Mutations in a minibinder against the RimM PRC barrel domain

The target is the PRC barrel domain of ribosome maturation factor RimM.

Target sequence: VEMWWDRDLVGLRAVTTAGMLLGHVTDIIHSPAGDLLAIGGPDGGEHLVPFVRDIVPTVDPPAGRIVVDPPPGL

Starting binder sequence: PSRTELRIEAYIAMAKRLLSRAEKEDAKIAAEIKKDLNELEKKFKDFQKRKLSKKEKKEFTKEFEKIILRADKLANQ

The two are predicted to dock like this:
């Protein structure tokens, strides 16, 4: 069971496993198919990534950070 | 691309990941779902060339959600 509240996740820095800054979590989209993290980039771009362990292997709100390993095409 | 289209791309990625797992449970049914996913993805990409209406965006979202739920049920049976 994931135990993170939306307010704990919004604002976190999102970096890739390669160390690249994607941006910051701006929203969590809840749906019957699962949750998506909305990540707003510094250049105004937006990424929507599935909130699953294979794609988001690290969630560290005390450090202010999540790590994202996006599949090709994301 | 609109936020809805970004959502659909994320759904496609999620579905493909679930089908990789679902294949181990029942390769025949997983192949059927994968075929449906590929056809829906192709249709979505074709519609994107002509700019999607609000209704079309909603309908594609629901159809991809159905694919994910089918794949999830098989992957976790």
């Amino acid at each position: 069971v994931e135990m993170w509240w939306d307010r704990d996740l919004v604002g976190l820095r999102a970096v890739t496993t390669a160390g690249m800054l994607l941006g910051h979590v701006t929203d969590i989209i809840h749906s019957p198919a699962g949750d998506l993290l909305a990540i707003g980039g510094p250049d105004g771009g937006e990424h929507l990534v599935p909130f699953v362990r294979d794609i988001v292997p690290t969630v560290d709100p005390p450090a202010g950070r999540i790590v994202v390993d996006p599949p090709p095409g994301l | 691309p609109s936020r809805t289209e970004l959502r659909i791309e994320a759904y496609i990625a999620m579905a493909k990941r679930l089908l990789s797992r679902a294949e181990k449970e029942d390769a025949k049914i997983a192949a059927e779902i994968k075929k449906d996913l590929n056809e829906l993805e192709k249709k979505f990409k074709d519609f994107q060339k002509r700019k999607l209406s609000k209704k079309e965006k909603k309908e594609f979202t629901k159809e991809f959600e159905k694919i994910i739920l089918r794949a999830d049920k098989l992957a976790n049976q």

All structures and outcomes here are computed predictions, not laboratory measurements.

Does tyrosine in place of Glu9 make this design a weaker binder of the target? No, it is predicted to be a stronger one. On the binder's first helix, Glu9 only grazes target Leu74, and the tyrosine brushes Gly73 and Leu74. Such faint contacts do not explain the gain. Tyr9 is carried forward.

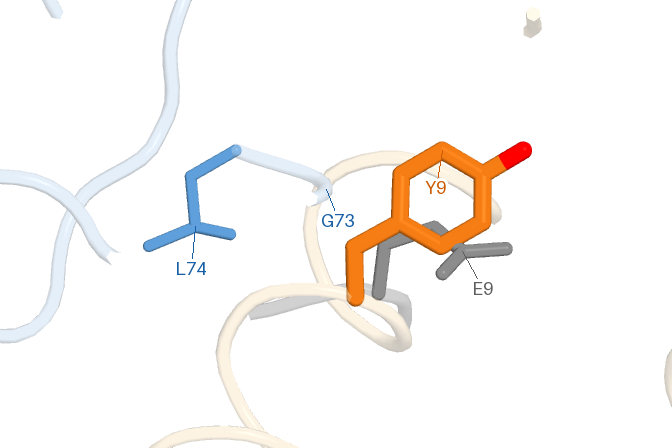
Tyrosine (orange) in place of binder Glu9 (gray), with target Gly73 and Leu74 (blue). Only one of the repeated predictions is pictured each time, with dashes for its possible hydrogen bonds; the text follows the consensus of the predictions, so the two can differ.

Judge the candidate with methionine in place of Arg3: does predicted binding drop? Yes, it drops sharply. Near the start of the first helix, Arg3 forms salt bridges with target Asp27 and Glu46 and rests against Ile29. Methionine is long but uncharged, and the candidate cannot be placed reliably on the target, which suggests that the charge pairing matters.

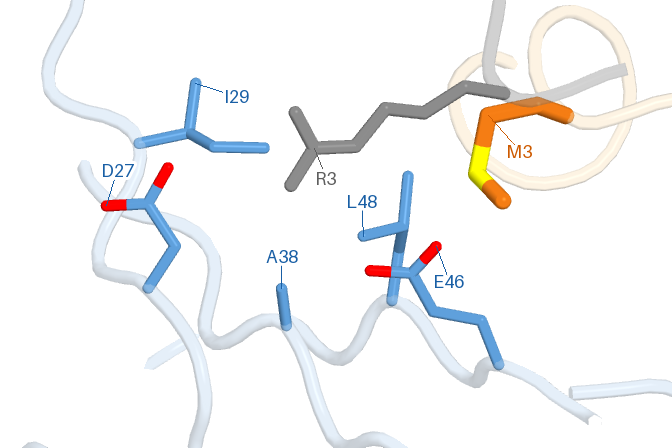
Methionine in place of binder Arg3, with target Asp27, Ile29 and Glu46.

Would glutamine in place of Ala10 make the design worse at binding the target, or better? Far worse, according to the prediction. The methyl group of binder Ala10 nestles against target Leu36, Leu48 and Pro50. A longer, polar side chain probably cannot fit this close hydrophobic contact, and no dependable bound arrangement emerges.

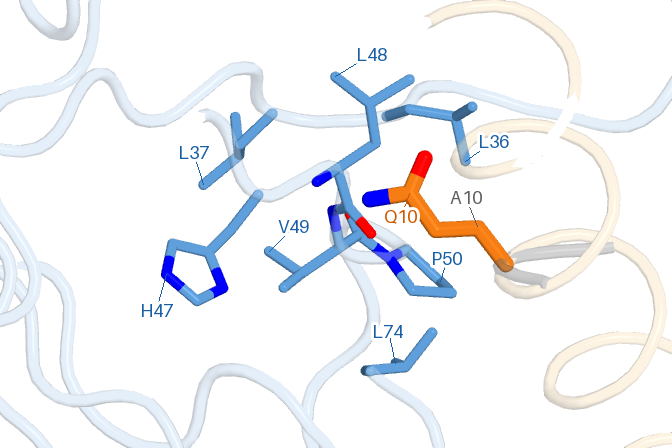
Glutamine in place of binder Ala10, laid onto the earlier design's pose, with target Leu36, Leu48 and Pro50.

Does the candidate with tryptophan in place of Tyr9 retain less affinity than the best design so far? Yes, it is expected to retain less. Tyr9 only skims target Gly73 and Leu74, and with tryptophan the binder's placement becomes uncertain. The larger ring may be harder to accommodate, but the contacts offer no clear reason.

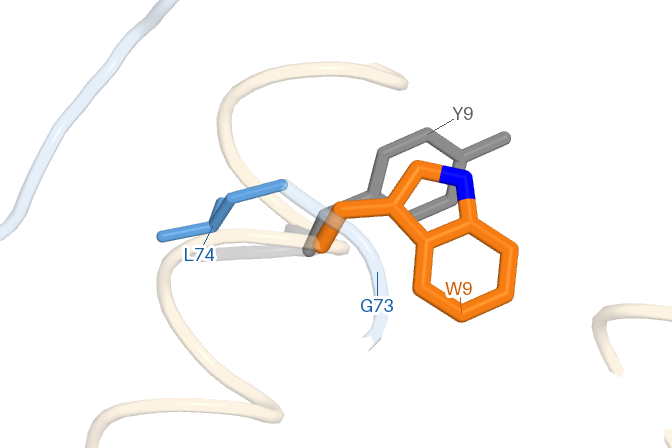
Tryptophan in place of binder Tyr9, with target Gly73 and Leu74.

True or false: would tryptophan in place of Met14 outperform the best design so far in binding? False, the two roughly tie in the prediction. Binder Met14, midway along the first helix, lies against target Gly34 and Pro50, whereas tryptophan covers Pro50, Val52 and Asp54. The salt bridge to target Asp54 passes from binder Arg17 to Arg21, and binder Ala10 loses target Leu36. Gains and losses appear to cancel, and Met14 stays.

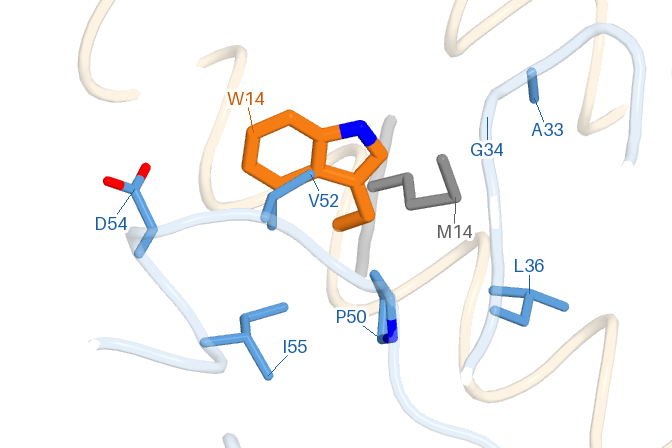
Tryptophan in place of binder Met14, with target Gly34, Pro50, Val52 and Asp54.

Does glutamate in place of Arg3 weaken the interaction with the target? Yes, the modelled interaction weakens greatly. Where arginine pairs with target Asp27 and Glu46, the mutation brings a negative charge that they probably repel, and no convincing complex results. Like the methionine candidate, this points to a need for positive charge here.

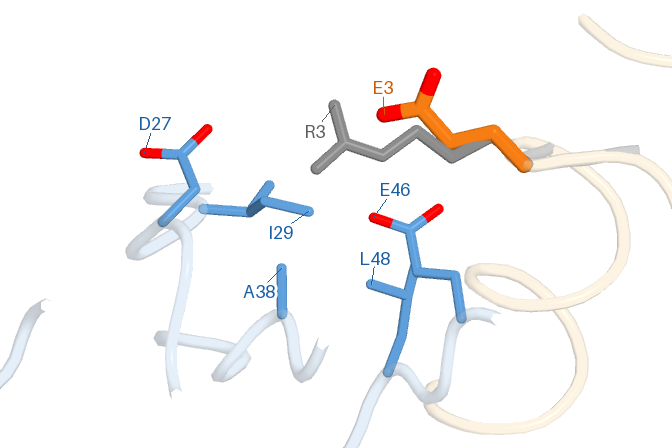
Glutamate in place of binder Arg3, laid onto the earlier design's pose, with target Asp27, Ile29 and Glu46.

Do proline in place of Arg7 and lysine in place of Glu65 together make a weaker binder? Yes, a much weaker one is predicted. Binder Arg7 leans on target Leu36, while Glu65, on the binder's third helix, lightly touches the target loop from Ser31 to Ala33. The candidate has no well-defined position on the target. Proline lacks the backbone hydrogen a helix relies on and may distort the first helix, but the two mutations' effects cannot be separated.

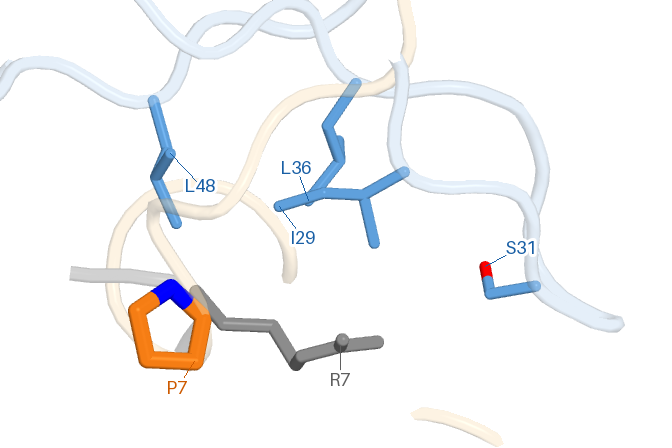
Proline in place of binder Arg7, laid onto the earlier design's pose, with target Ile29, Ser31, Leu36 and Leu48.

Judge the candidate with tyrosine in place of Arg17: does binding drop? No, predicted binding climbs. Farther along the first helix, Arg17 lies against target Val52 and Asp54 and forms a salt bridge with the latter. Tyrosine keeps both neighbours without the bridge, while binder Arg3 loses target Asp27 and Ile29. A ring may suit the hydrophobic target Val52 better, though the contacts alone do not account for the gain. Tyr17 is carried forward.

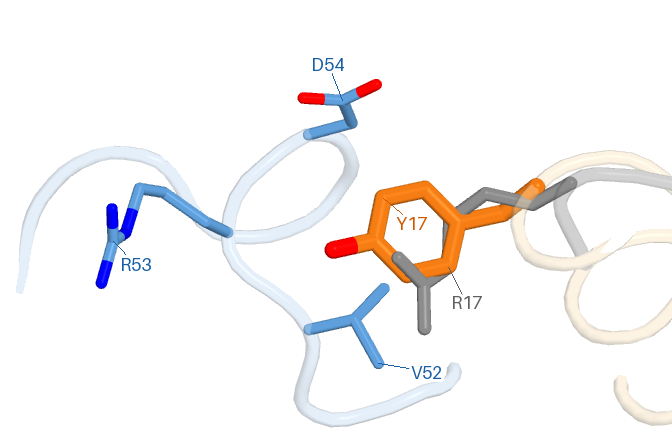
Tyrosine in place of binder Arg17, with target Val52, Arg53 and Asp54.

Would phenylalanine in place of Leu6 make binding worse or better? Much worse, as modelled. Binder Leu6 sits against Glu46 and Leu48 on a target strand, and with phenylalanine no trustworthy docking is found. The larger, rigid ring probably keeps the first helix from settling against that strand.

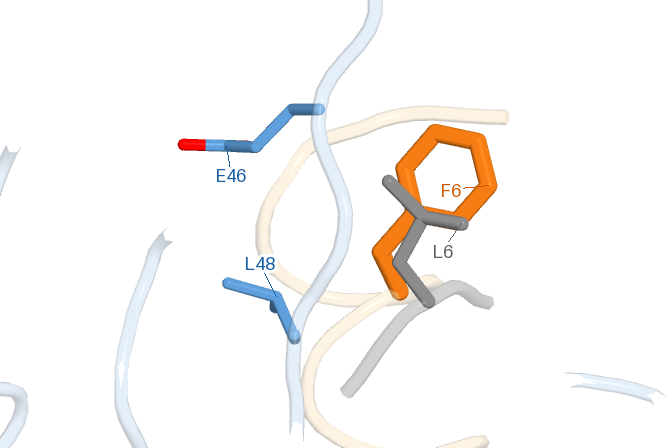
Phenylalanine in place of binder Leu6, with target Glu46 and Leu48.

Does the candidate with arginine in place of Tyr9 and proline in place of Lys51 retain less affinity than the best design so far? No, it is predicted to hold far more. Binder position 9 trades its glancing touch on target Gly73 and Leu74 for a salt bridge with Glu46. The binder shifts: its Arg3 switches from target Glu46 to Asp27, its Leu6 moves from Glu46 to Asp27 and Ile29, and its Ala10 leaves target Pro50.

Each of these target acids now has its own arginine, a plausible source of the gain. Position 51, in a binder loop, makes no lasting target contact before or after, but proline could stiffen that loop, so neither mutation can take sole credit. Both are carried forward.

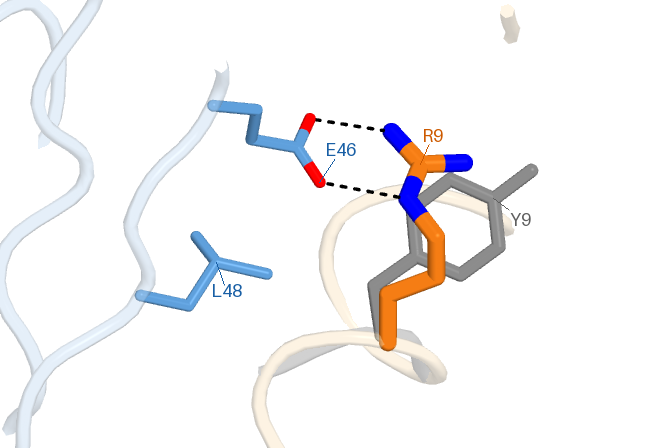
Arginine in place of binder Tyr9, with the old binder laid onto the new pose beside target Glu46 and Leu48.

True or false: would isoleucine in place of Met14 outperform the best design so far in binding? False, it is expected to fall far short. Binder Met14 now reaches target Ala33, Gly34, Leu36 and Pro50, while isoleucine keeps only Pro50. The binder moves, its Arg3 and Leu6 leaving target Asp27 for Glu46. Shorter and branched near the backbone, isoleucine probably cannot span the same surface.

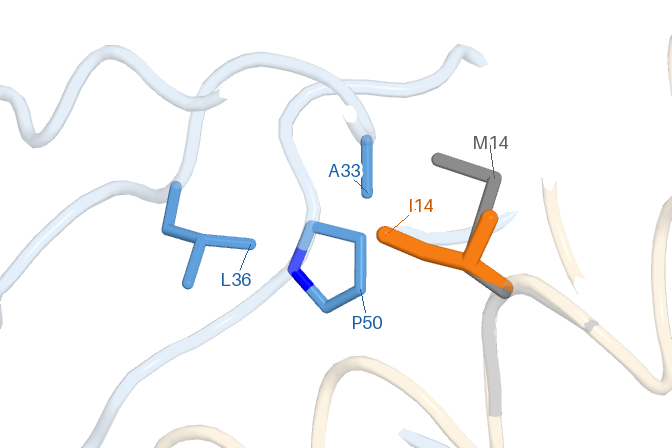
Isoleucine in place of binder Met14, with the old binder laid onto the new pose beside target Ala33, Leu36 and Pro50.

Do glutamine in place of Tyr11 and phenylalanine in place of Met14 weaken the interaction? Yes, the computed interaction is far weaker. Binder Tyr11 hydrogen bonds to the backbone of target His30 and lies against Ser31 and Pro32, whereas glutamine finds no stable partner. Phenylalanine keeps most of methionine's contacts, exchanging target Leu36 for Val52, and the binder shifts. Losing the tyrosine's hold is a likely contributor, but either mutation could be responsible.

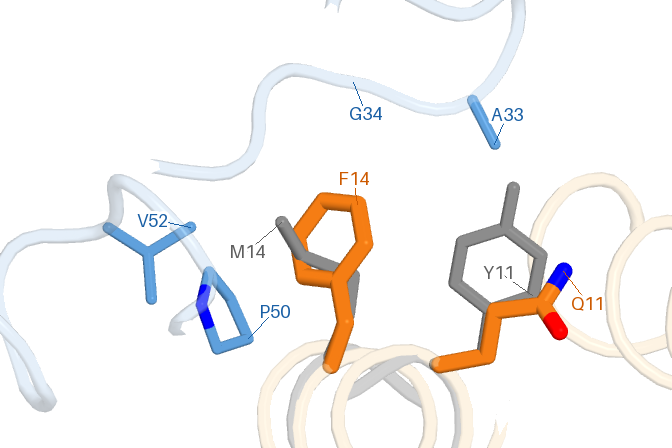
Phenylalanine in place of binder Met14 and glutamine in place of Tyr11, with the old binder laid onto the new pose beside target Ala33, Gly34, Pro50 and Val52.

Does leucine in place of Met14 make this a weaker binder? Yes, it is predicted to be weaker, though the loss is smaller than with isoleucine. Leucine also keeps target Pro50 while losing Ala33, Gly34 and Leu36, and binder Arg3 and Leu6 again slide toward target Glu46. Hydrophobicity alone seems insufficient. Reach may matter, which would also fit the tolerance for tryptophan in the earlier design.

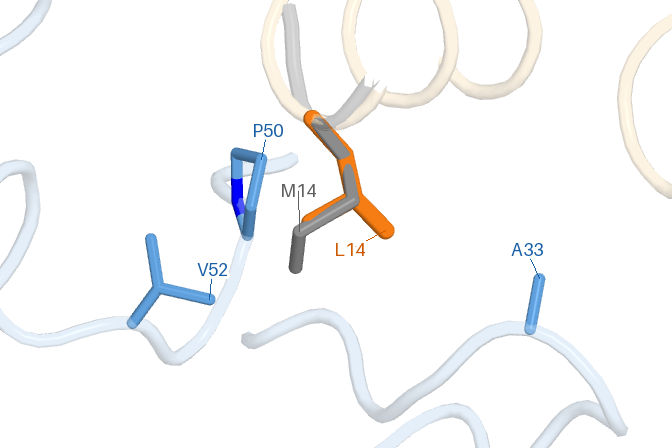
Leucine in place of binder Met14, with the old binder laid onto the new pose beside target Ala33, Pro50 and Val52.

Judge the candidate with valine in place of Ile68: does binding drop? Yes, predicted binding drops steeply. From the binder's third helix, Ile68 presses on target Pro32 and Ala33, but valine, one carbon smaller, reaches only Ala33. Binder Tyr11 also loses its hydrogen bond to target His30, and binder Leu6 and Arg7 lose contacts. Snug packing on this target loop seems to help seat the first helix too.

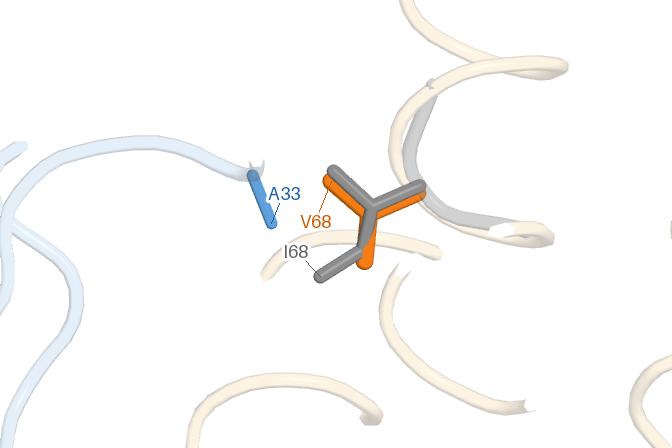
Valine in place of binder Ile68, with the old binder laid onto the new pose beside target Ala33.

Would threonine in place of Tyr11 make binding worse or better? Worse, by the prediction. Threonine only brushes target Ser31 and Pro32, where the tyrosine ring rests, and the hydrogen bond to the His30 backbone is gone. It too carries a hydroxyl, but apparently on too short a side chain to reach the same partner.

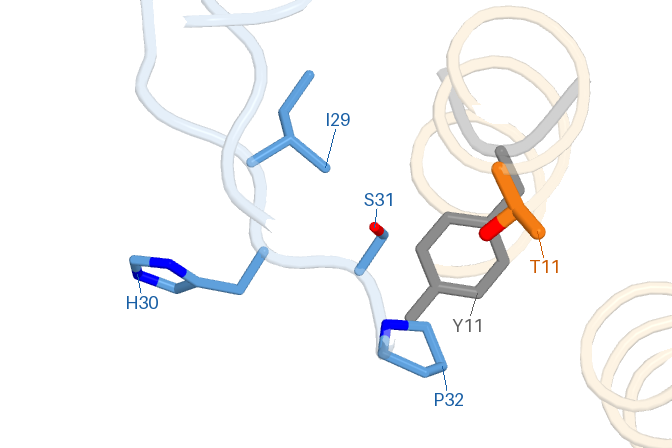
Threonine in place of binder Tyr11, with target His30, Ser31 and Pro32.

Does the candidate with phenylalanine in place of Tyr17 retain less affinity than the best design so far? No, its predicted affinity is about the same. Both rings lie against target Pro50, Val52 and Ile55. The tyrosine's hydrogen bond to target Asp54 disappears, while binder Arg21 gains a salt bridge to that residue. Either the ring does most of the work or the new bridge compensates. Tyr17 stays.

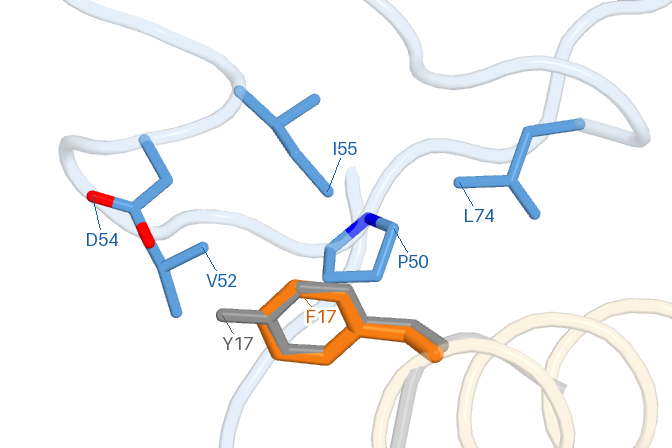
Phenylalanine in place of binder Tyr17, with target Pro50, Val52, Asp54 and Ile55.

True or false: would tyrosine in place of Arg7, together with aspartate in place of Leu69, outperform the best design so far in binding? False, the candidate is predicted to underperform by a wide margin. Binder Arg7 rests on target Ile29, whereas tyrosine turns to Ser31 and Pro32. On the binder's third helix, Leu69 touches target Pro32, and aspartate makes no lasting contact. Binder Arg3 also loses its bridge to target Asp27. Lost hydrophobic packing at either mutated position could contribute.

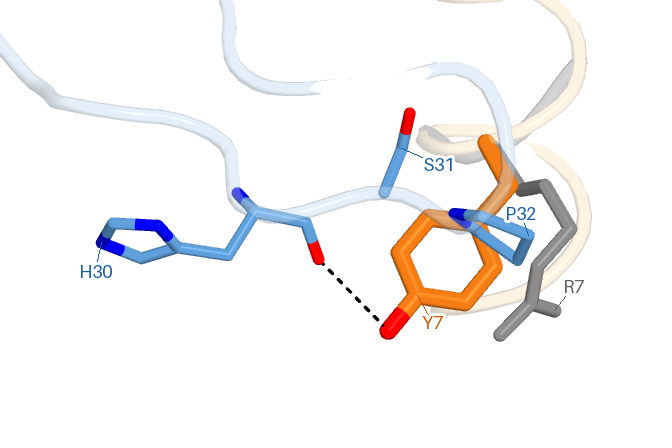
Tyrosine in place of binder Arg7, with the old binder laid onto the new pose beside target His30, Ser31 and Pro32.

Does alanine in place of Arg7 weaken the interaction with the target? Yes, the modelled interaction weakens severely. Alanine gives up target Ile29 and only grazes Leu36 and Leu48. The binder shifts, and its Leu6 and Ala10 come away from target Ile29 as well. Arg7 forms no salt bridge with the target, so its value probably lies in the packing of its long side chain.

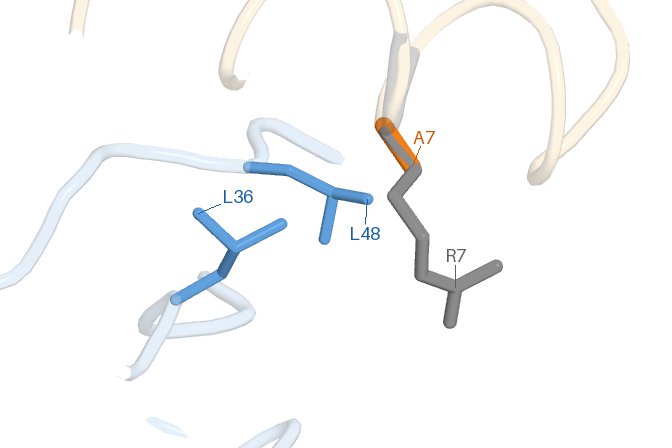
Alanine in place of binder Arg7, with the old binder laid onto the new pose beside target Leu36 and Leu48.

The best design overall carries arginine in place of Glu9, tyrosine in place of Arg17 and proline in place of Lys51, and is predicted to bind far better than the starting design.

Its sequence: PSRTELRIRAYIAMAKYLLSRAEKEDAKIAAEIKKDLNELEKKFKDFQKRPLSKKEKKEFTKEFEKIILRADKLANQ

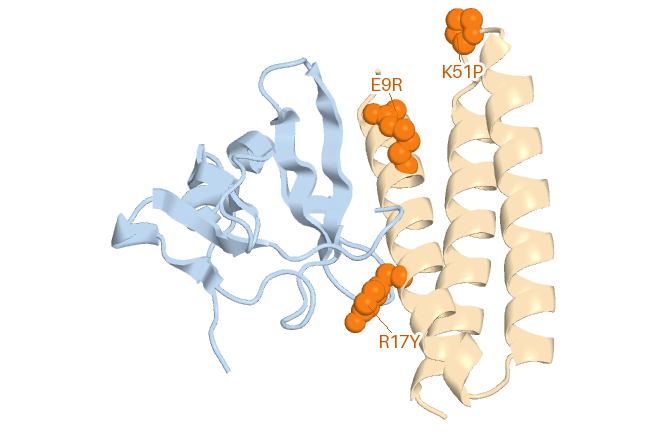
The whole final complex, with the target pale blue, the binder pale orange and the side chains that differ from the start shown as orange spheres.

Against this target, the predictions favor a binder whose first helix carries most of the interface. At one end, they favor arginines at positions 3 and 9, facing target Asp27 and Glu46, although the benefit of Arg9 is seen only together with Pro51. Over the hydrophobic strand surface of target Ile29, Leu36 and Leu48, they favor leucine at binder position 6, a long side chain such as arginine at 7, and a small alanine at 10.

Farther along the binder, they favor tyrosine at 11 to reach the target's His30 backbone, a far-reaching hydrophobic residue such as methionine at 14, and an aromatic ring at 17, with or without a hydroxyl, against target Pro50, Val52 and Ile55. The third helix covers target Pro32 and Ala33, with isoleucine preferred at binder position 68 and further contacts from Glu65, Leu69 and Asp72.

The predictions disfavor removing or reversing the charge at binder position 3, adding bulk at 6 or 10, tryptophan at 9, shortening the side chains at 7, 11 or 68, and branched aliphatic residues at 14. Proline within the first helix and aspartate at 69 are also suspect, though each appears only alongside another mutation.